# Designing a minibinder against adenosylmethionine decarboxylase

The target was adenosylmethionine decarboxylase from an unclassified Candidatus Micrarchaeota, possibly a single domain of it: MLDLREGDSRALDSEKKVAHFLEDVPGAIGMRKISKPSVKRFKSGRDYGVSGFVMLAESHVSVHTYPRKRAAFIDIFSCRGFDAAAMTEMALRTFGGKIRARSEKRSIS

Our starting design was a minibinder of 89 residues: MSELEQTVQEGKEMVLGAFEEVVRNLPDPERYRPLLFASIDSYARLVRRFFVPMARSPELARRVERAIRESAARAARKLREAFRARAAQ

The site lay across the target's β-sheet. Its strands displayed hydrophobic residues, including Phe42, Phe53, Met55, Phe73 and Phe77, along with polar His60, Ser62, His64 and Asp75. A neighbouring target loop carried Arg32 and Ile34. The binder met this surface with its first two helices and the loop between them.

Every effect reported here came from a computer's assessment of a modelled interface, so neither structures nor outcomes were measured. Each step began from the best design so far, which we will call the reference, and was compared with it.

## Step 1: Thr7→Val, Gly11→Leu and Ala38→Arg

We began with Thr7→Val and Gly11→Leu in helix 1 and Ala38→Arg in helix 2, and the design was predicted to bind far better. Val7 kept the threonine's contact with target Phe42, while Arg38, like the alanine, lay against target Phe77. Leu11 reached target Lys40 and Ser51, where glycine had made no lasting contact.

Elsewhere, binder Phe51 gained target His64, and contacts with target Gly52 and Ile108 disappeared. Replacing glycine may have steadied the helix, and valine may have suited an aromatic neighbour, but no single change could be credited. All three entered the reference.

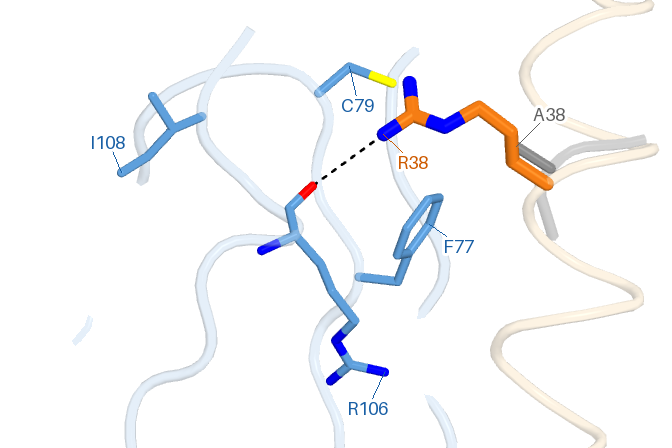
Ala38→Arg, with the old side chain in gray, the new one in orange, and target Phe77, Cys79, Arg106 and Ile108 in blue. Each close-up shows one of several predicted models, with close polar atoms joined by dashes; a bond that most other predictions lack is treated as absent in the text.

## Step 2: Gln6→Arg

Next came Gln6→Arg in helix 1, and the predicted effect was neutral. Neither side chain stayed in touch with the target, so the added positive charge presumably had nothing to act on. We kept the glutamine.

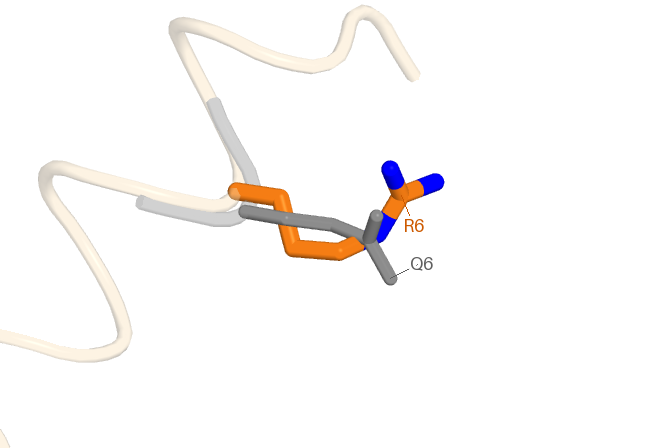
Gln6→Arg, with no target residue near enough to be drawn.

## Step 3: Leu46→Ser

Leu46→Ser, in helix 2, gave a better predicted binder. The leucine had rested against target His64, Phe73 and Asp75. Serine stayed beside Asp75 and formed hydrogen bonds to target Ser62 and His64, although binder Ala18 lost its contact with target Phe53.

Notice how polar this part of the sheet was. A likely reading is that leucine had covered polar groups without offering them a partner, and a small hydroxyl side chain suited them better. Ser46 was carried forward.

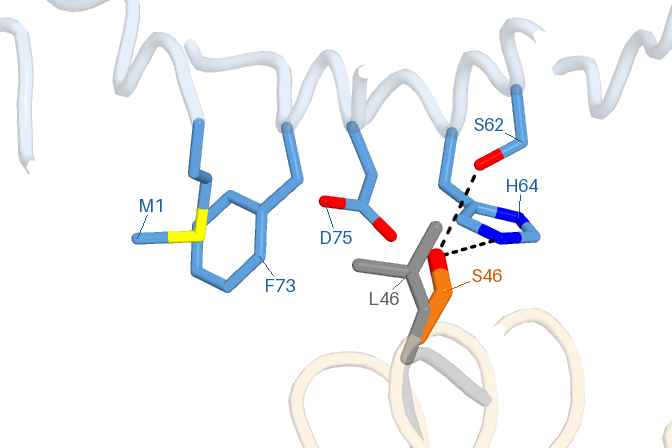
Leu46→Ser among target Met1, Ser62, His64, Phe73 and Asp75.

## Step 4: Leu4→Gln and Met54→Thr

With Leu4→Gln in helix 1 and Met54→Thr in helix 2, the design was predicted to bind worse. Leu4 had only grazed target Ser44, and Gln4 made a backbone hydrogen bond to it. Met54 had nestled against target Phe42, Asp47 and Tyr66, whereas threonine lost Phe42 and scarcely reached the other two.

Binder Phe51 also lost target His64, while binder Ala18 regained target Phe53. Losing methionine's long reach toward the aromatic rings was a plausible cost, though the changes were not tested separately. Neither was kept.

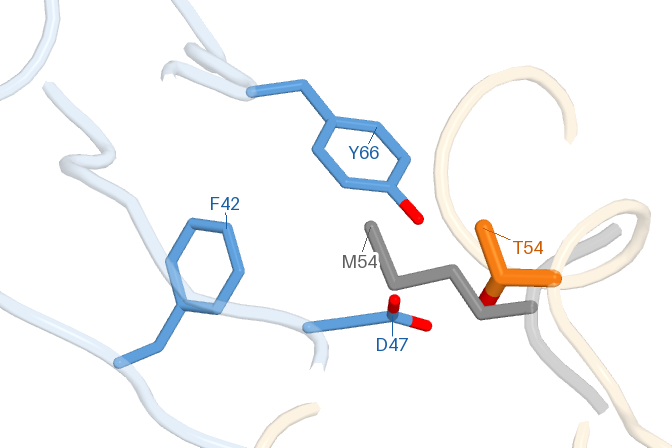
Met54→Thr beside target Phe42, Asp47 and Tyr66.

## Step 5: Tyr43→Trp

Tyr43→Trp in helix 2 left predicted binding about the same. Tyrosine had contacted target Phe53, Ser62 and His64, but tryptophan merely brushed target His60, and binder Ser46 lost its hydrogen bonds. Meanwhile, binder Leu4, Met14 and Ala18 settled against target Ser44, Gly52 and Phe53, respectively. Those gains along helix 1 may have offset the losses. Tyr43 stayed.

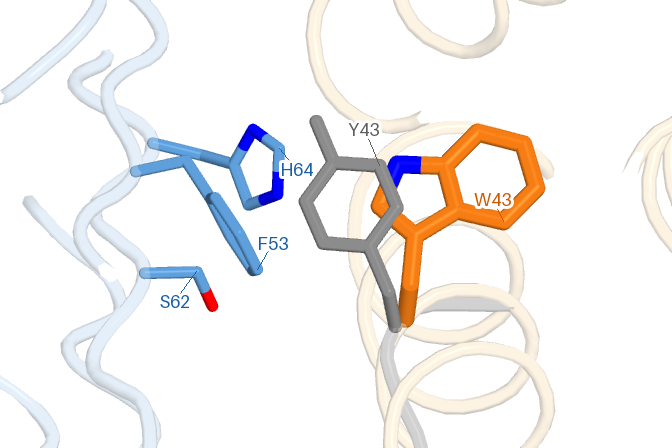
Tyr43→Trp with target Phe53, Ser62 and His64.

## Step 6: Leu4→Phe and Leu11→Val

The helix 1 pair Leu4→Phe and Leu11→Val had a negative predicted effect. Phe4 sat more fully against target Ser44. Val11 kept target Ser51 but exchanged Lys40 for Phe42. Binder Met14 picked up target Lys40, Ser51 and Gly52, while binder Phe51 lost target His64. This mixed picture did not clearly explain the decline, and both changes were dropped.

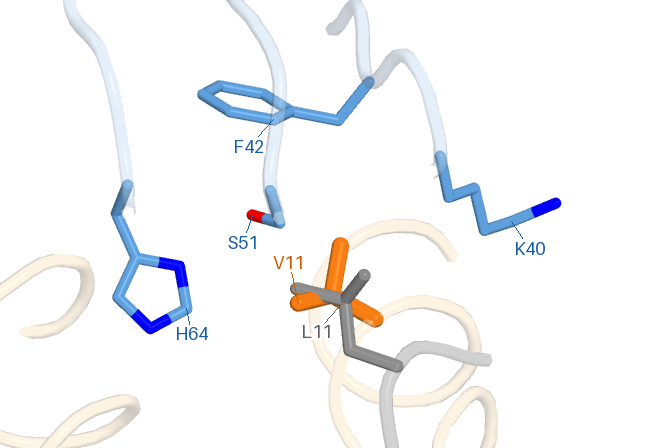
Leu11→Val near target Lys40, Phe42, Ser51 and His64.

## Step 7: Phe19→Met and Leu26→Glu

Combining Phe19→Met in helix 1 with Leu26→Glu in the loop produced a better predicted binder. Phe19 had pressed against target Phe53 and Met55, which methionine touched only lightly. Glu26 preserved the leucine's contact with target Ile34 and added a salt bridge to target Arg32.

Along helix 1, binder Met14, Ala18 and Val22 gained target Gly52, Phe53 and Met55, respectively. The charge pair may have helped, or the slimmer residue at 19 may have let its neighbours settle closer. Both changes joined the reference.

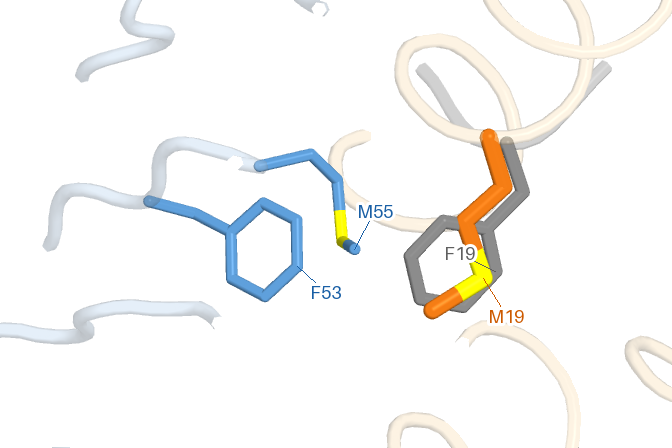
Phe19→Met next to target Phe53 and Met55.

## Step 8: Glu3→Ser and Leu36→Tyr

Glu3→Ser in helix 1, together with Leu36→Tyr in helix 2, made a poorer predicted binder. Both residues at position 3 lay against target Ser44, but serine hydrogen-bonded to it, replacing glutamate's bond to the backbone of target Gly45. Tyr36 retained target Met55 and added Ile34, while binder Met14 lost target Gly52.

Perhaps the bulkier tyrosine fitted this hydrophobic patch less comfortably, though the step could not separate the two changes. The reference stood.

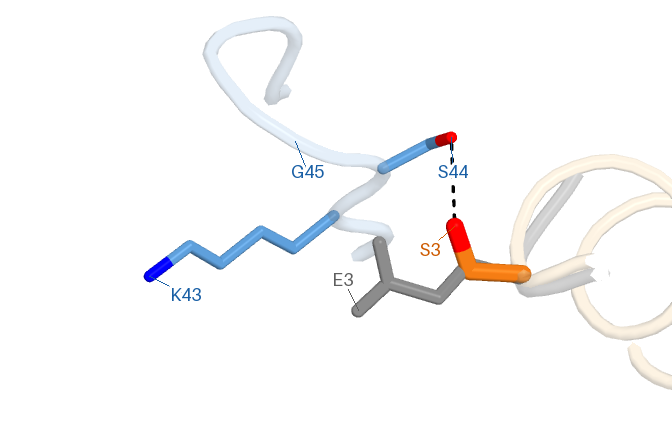
Glu3→Ser alongside target Lys43, Ser44 and Gly45.

## Step 9: Arg49→Glu

After the charge reversal Arg49→Glu in helix 2, the design was predicted to bind about as well as before. Arginine had contacted target Met1 and Phe73. Glutamate kept Phe73, gave up Met1 and formed a salt bridge with target Arg102. The lost packing, or competition from water, may have cancelled the value of that bridge. Arg49 remained.

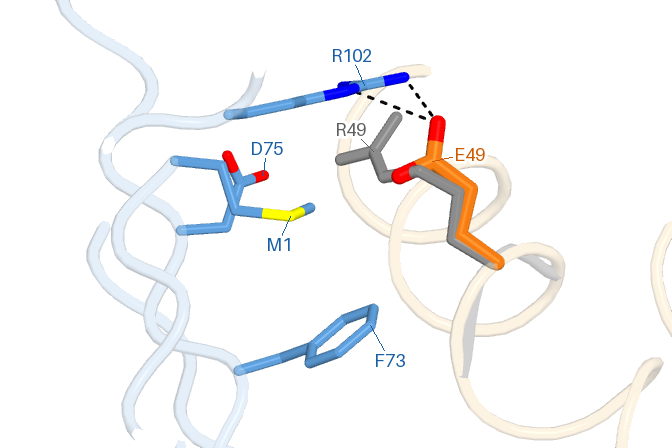
Arg49→Glu with target Met1, Phe73, Asp75 and Arg102.

## Step 10: Glu3→Ser, Ser42→Trp and Ser46→Asn

Glu3→Ser returned with Ser42→Trp and Ser46→Asn in helix 2, and the predicted effect was negligible. Ser3 again bonded to target Ser44 in place of Gly45. Trp42 kept the serine's contact with target Phe77, reached His60 and hydrogen-bonded to Asp75.

In the reference, binder Ser46 by now bonded to target Asp75 as well as Ser62 and His64, and asparagine retained the latter two. The same polar target residues thus still had partners, which may explain the tie. None of these changes was adopted.

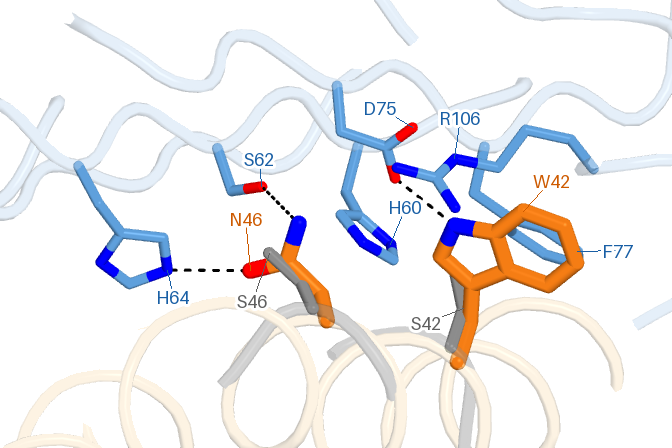
Ser46→Asn and Ser42→Trp facing target His60, Ser62, His64, Asp75 and Phe77.

## Step 11: Phe50→Val

Phe50→Val in helix 2 yielded a comparable predicted binder. The ring had spanned target Phe42, His64, Thr65, Tyr66 and Phe73, while valine reached only His64 and Phe73. The contacts did not explain this tolerance, a reminder that a well-connected residue need not be indispensable. Phe50 was retained.

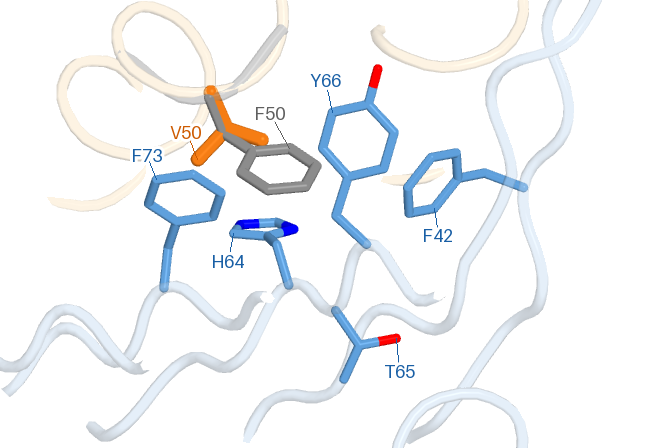
Phe50→Val amid target Phe42, His64, Thr65, Tyr66 and Phe73.

## Step 12: Glu3→Arg and Val15→Asp

For Glu3→Arg and Val15→Asp, both in helix 1, the predicted effect was negative. Arg3 stayed against target Ser44, with its hydrogen bond moving from the backbone of target Gly45 to that of Lys43. Asp15 lay on target Phe53, just as valine had, and binder Ser39 gained target Met55.

A carboxylate is costly to pull out of water and place against a hydrophobic ring. That made Asp15 the likelier culprit, although it was never tested alone. We kept neither change.

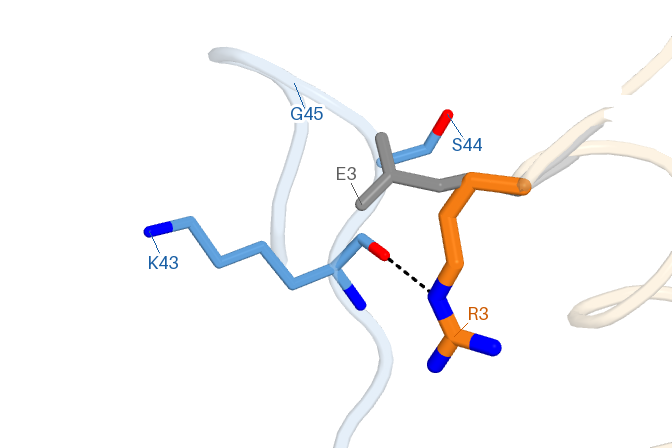
Glu3→Arg near target Lys43, Ser44 and Gly45.

## Step 13: Leu4→Asn, Glu10→Asp and Ser42→Gly

A design with Leu4→Asn and Glu10→Asp in helix 1 and Ser42→Gly in helix 2 was predicted to bind worse. Asn4 turned a glancing contact with target Ser44 into a hydrogen bond, and Asp10 preserved the contact with target Lys40. Gly42 lost target Phe77 and only skimmed His60 and Asp75. Binder Ser39 again gained target Met55.

Glycine may have both removed packing and loosened the helix, but its share of the decline was uncertain. All three were discarded.

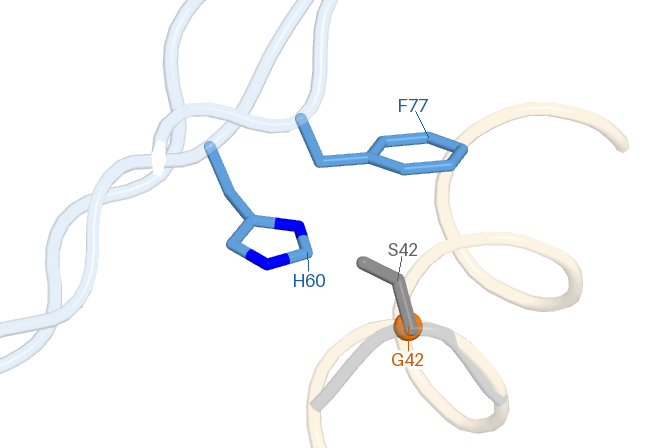
Ser42→Gly beside target His60 and Phe77.

## Step 14: Leu35→Arg, Phe50→Tyr and Met54→Ala

Leu35→Arg, Phe50→Tyr and Met54→Ala, all in helix 2, gave a far poorer predicted binder. Leu35 had contacted target Met55, Glu58, Ser59 and Phe77. Arginine traded Met55 for Cys79 and hydrogen-bonded to the backbones of target Leu56, Ala57 and Ser59. Tyr50 held only target His64 and Phe73, while Ala54 lost target Phe42 and Tyr66 and hardly reached Asp47.

Binder Phe51 also lost target His64, and binder Arg49 came near the like charge of target Arg102. With positions 50 and 54 both withdrawn from target Phe42 and Tyr66, lost hydrophobic packing may have outweighed the new hydrogen bonds. Nothing was carried forward.

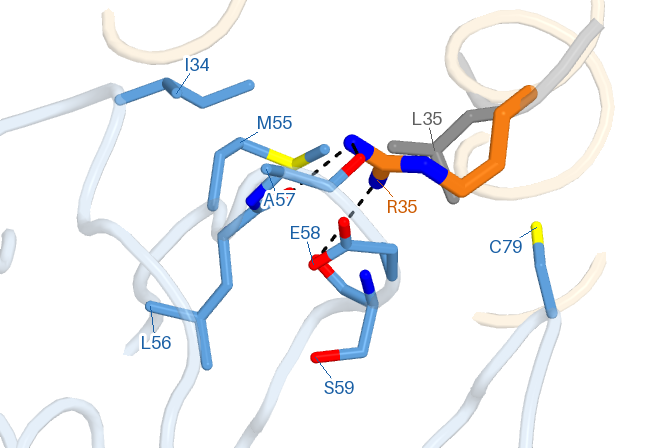
Leu35→Arg with target Met55, Leu56, Ala57, Glu58, Ser59 and Cys79.

## Step 15: Met19→Glu, Glu21→Asp and Arg38→Asn

Met19→Glu and Glu21→Asp in helix 1, plus Arg38→Asn in helix 2, had a negative predicted effect. Glu19 put a charged side chain against target Met55, where methionine had rested lightly. Asp21 lost a faint contact with target Lys36, and Asn38 left target Phe77, just brushing Ile108.

Binder Met14, Val22 and Glu26 also lost their packing against target Gly52, Met55 and Ile34, respectively, though binder Ser39 gained Met55. Poorer coverage of hydrophobic surface was a reasonable explanation. The reference was unchanged.

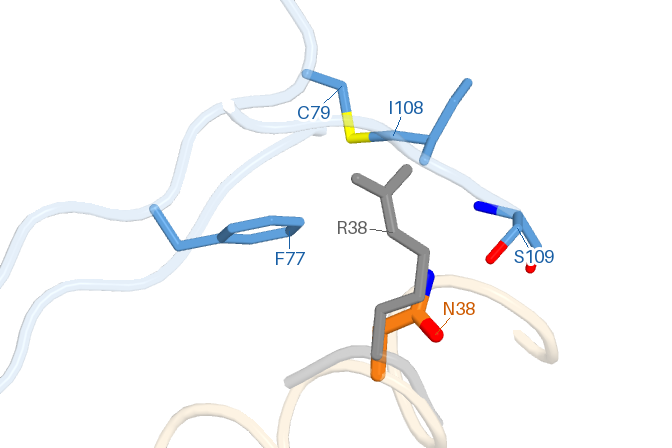
Arg38→Asn near target Phe77, Cys79, Ile108 and Ser109.

## Step 16: Leu11→Ala

Leu11→Ala in helix 1 made little difference to predicted binding. Alanine gave up the leucine's contacts with target Lys40 and Ser51, while binder Met14 picked up Ser51. This suggested that leucine's own contacts had not been the main source of the gain in step 1. Leu11 stayed in the reference.

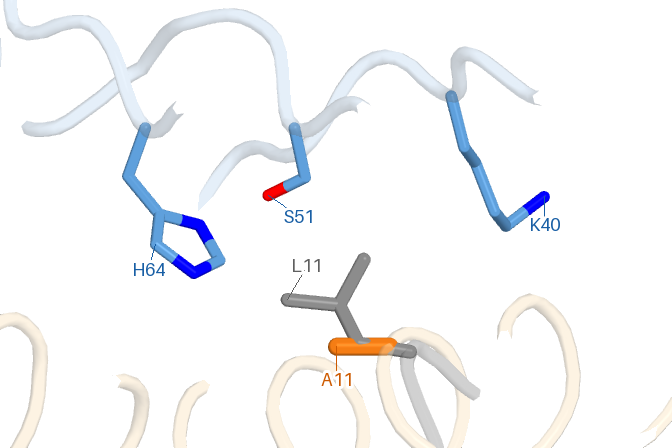
Leu11→Ala with target Lys40, Ser51 and His64.

## Step 17: Met14→Phe

With Met14→Phe in helix 1, the design was predicted to bind worse. Methionine had lain across target Ser38, Val39 and Gly52. Phenylalanine kept the first two but exchanged Gly52 for Lys40. Binder Glu10 lost its own contact with that lysine, and binder Ser39 gained target Met55. The rigid ring probably followed the sheet less well than the flexible methionine, which we kept.

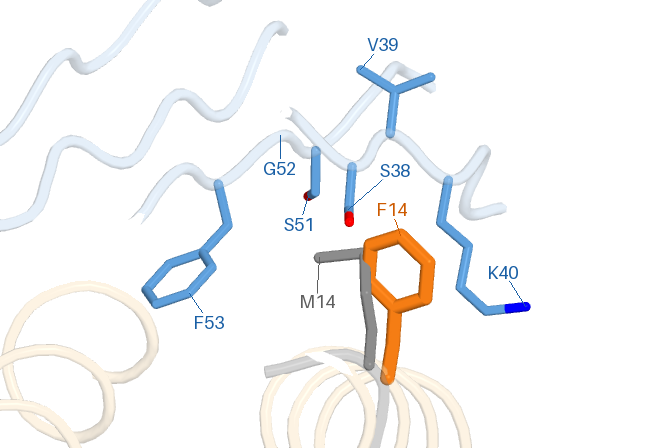
Met14→Phe over target Ser38, Val39, Lys40, Ser51, Gly52 and Phe53.

## The final design: Thr7→Val, Gly11→Leu, Phe19→Met, Leu26→Glu, Ala38→Arg and Leu46→Ser

The best design overall carried the changes from steps 1, 3 and 7: MSELEQVVQELKEMVLGAMEEVVRNEPDPERYRPLLFRSIDSYARSVRRFFVPMARSPELARRVERAIRESAARAARKLREAFRARAAQ

It was predicted to bind far better than the starting design, and its interface was modelled with confidence.

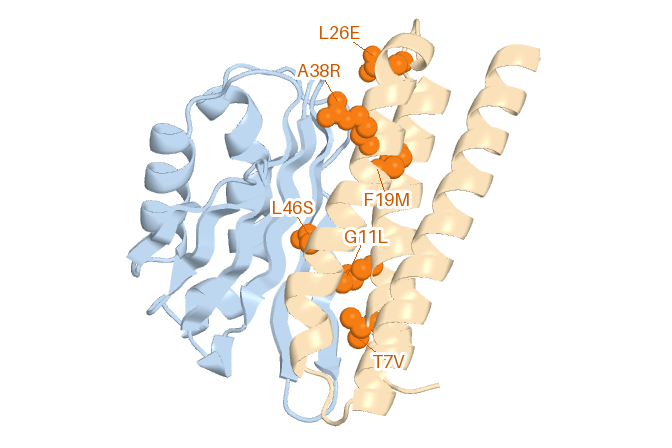
The whole final complex, with the target in pale blue, the binder in pale orange and the side chains that differ from the start as orange spheres.

So what did this target want from a binder? The predictions favored hydrophobic side chains over the hydrophobic parts of its sheet. Binder Val7, Phe50, Phe51 and Met54 gathered around target Phe42, with valine tolerated at 50. Binder Val15, Ala18, Val22, Leu35, Leu36 and Tyr43 covered target Phe53 and Met55, while binder Arg38 lay on target Phe77. At binder position 14, flexible methionine was preferred to phenylalanine.

Where the target was polar, the predictions favored a polar partner. The clearest case was a small hydrogen-bonding residue at binder position 46, facing target Ser62, His64 and Asp75. An acid at binder position 26, opposite target Arg32, was favored in combination with methionine at 19.

The changes to avoid were seen mostly in combinations, so these warnings are tentative. The predictions went against designs with acids at binder positions 15 or 19, short residues at 54, glycine at 42, arginine at 35, tyrosine at 36, asparagine at 38 or replacements for Leu4. Extra hydrogen bonds and salt bridges were no guarantee of better predicted binding, and the favored design paired them with continued coverage of the target's hydrophobic patches.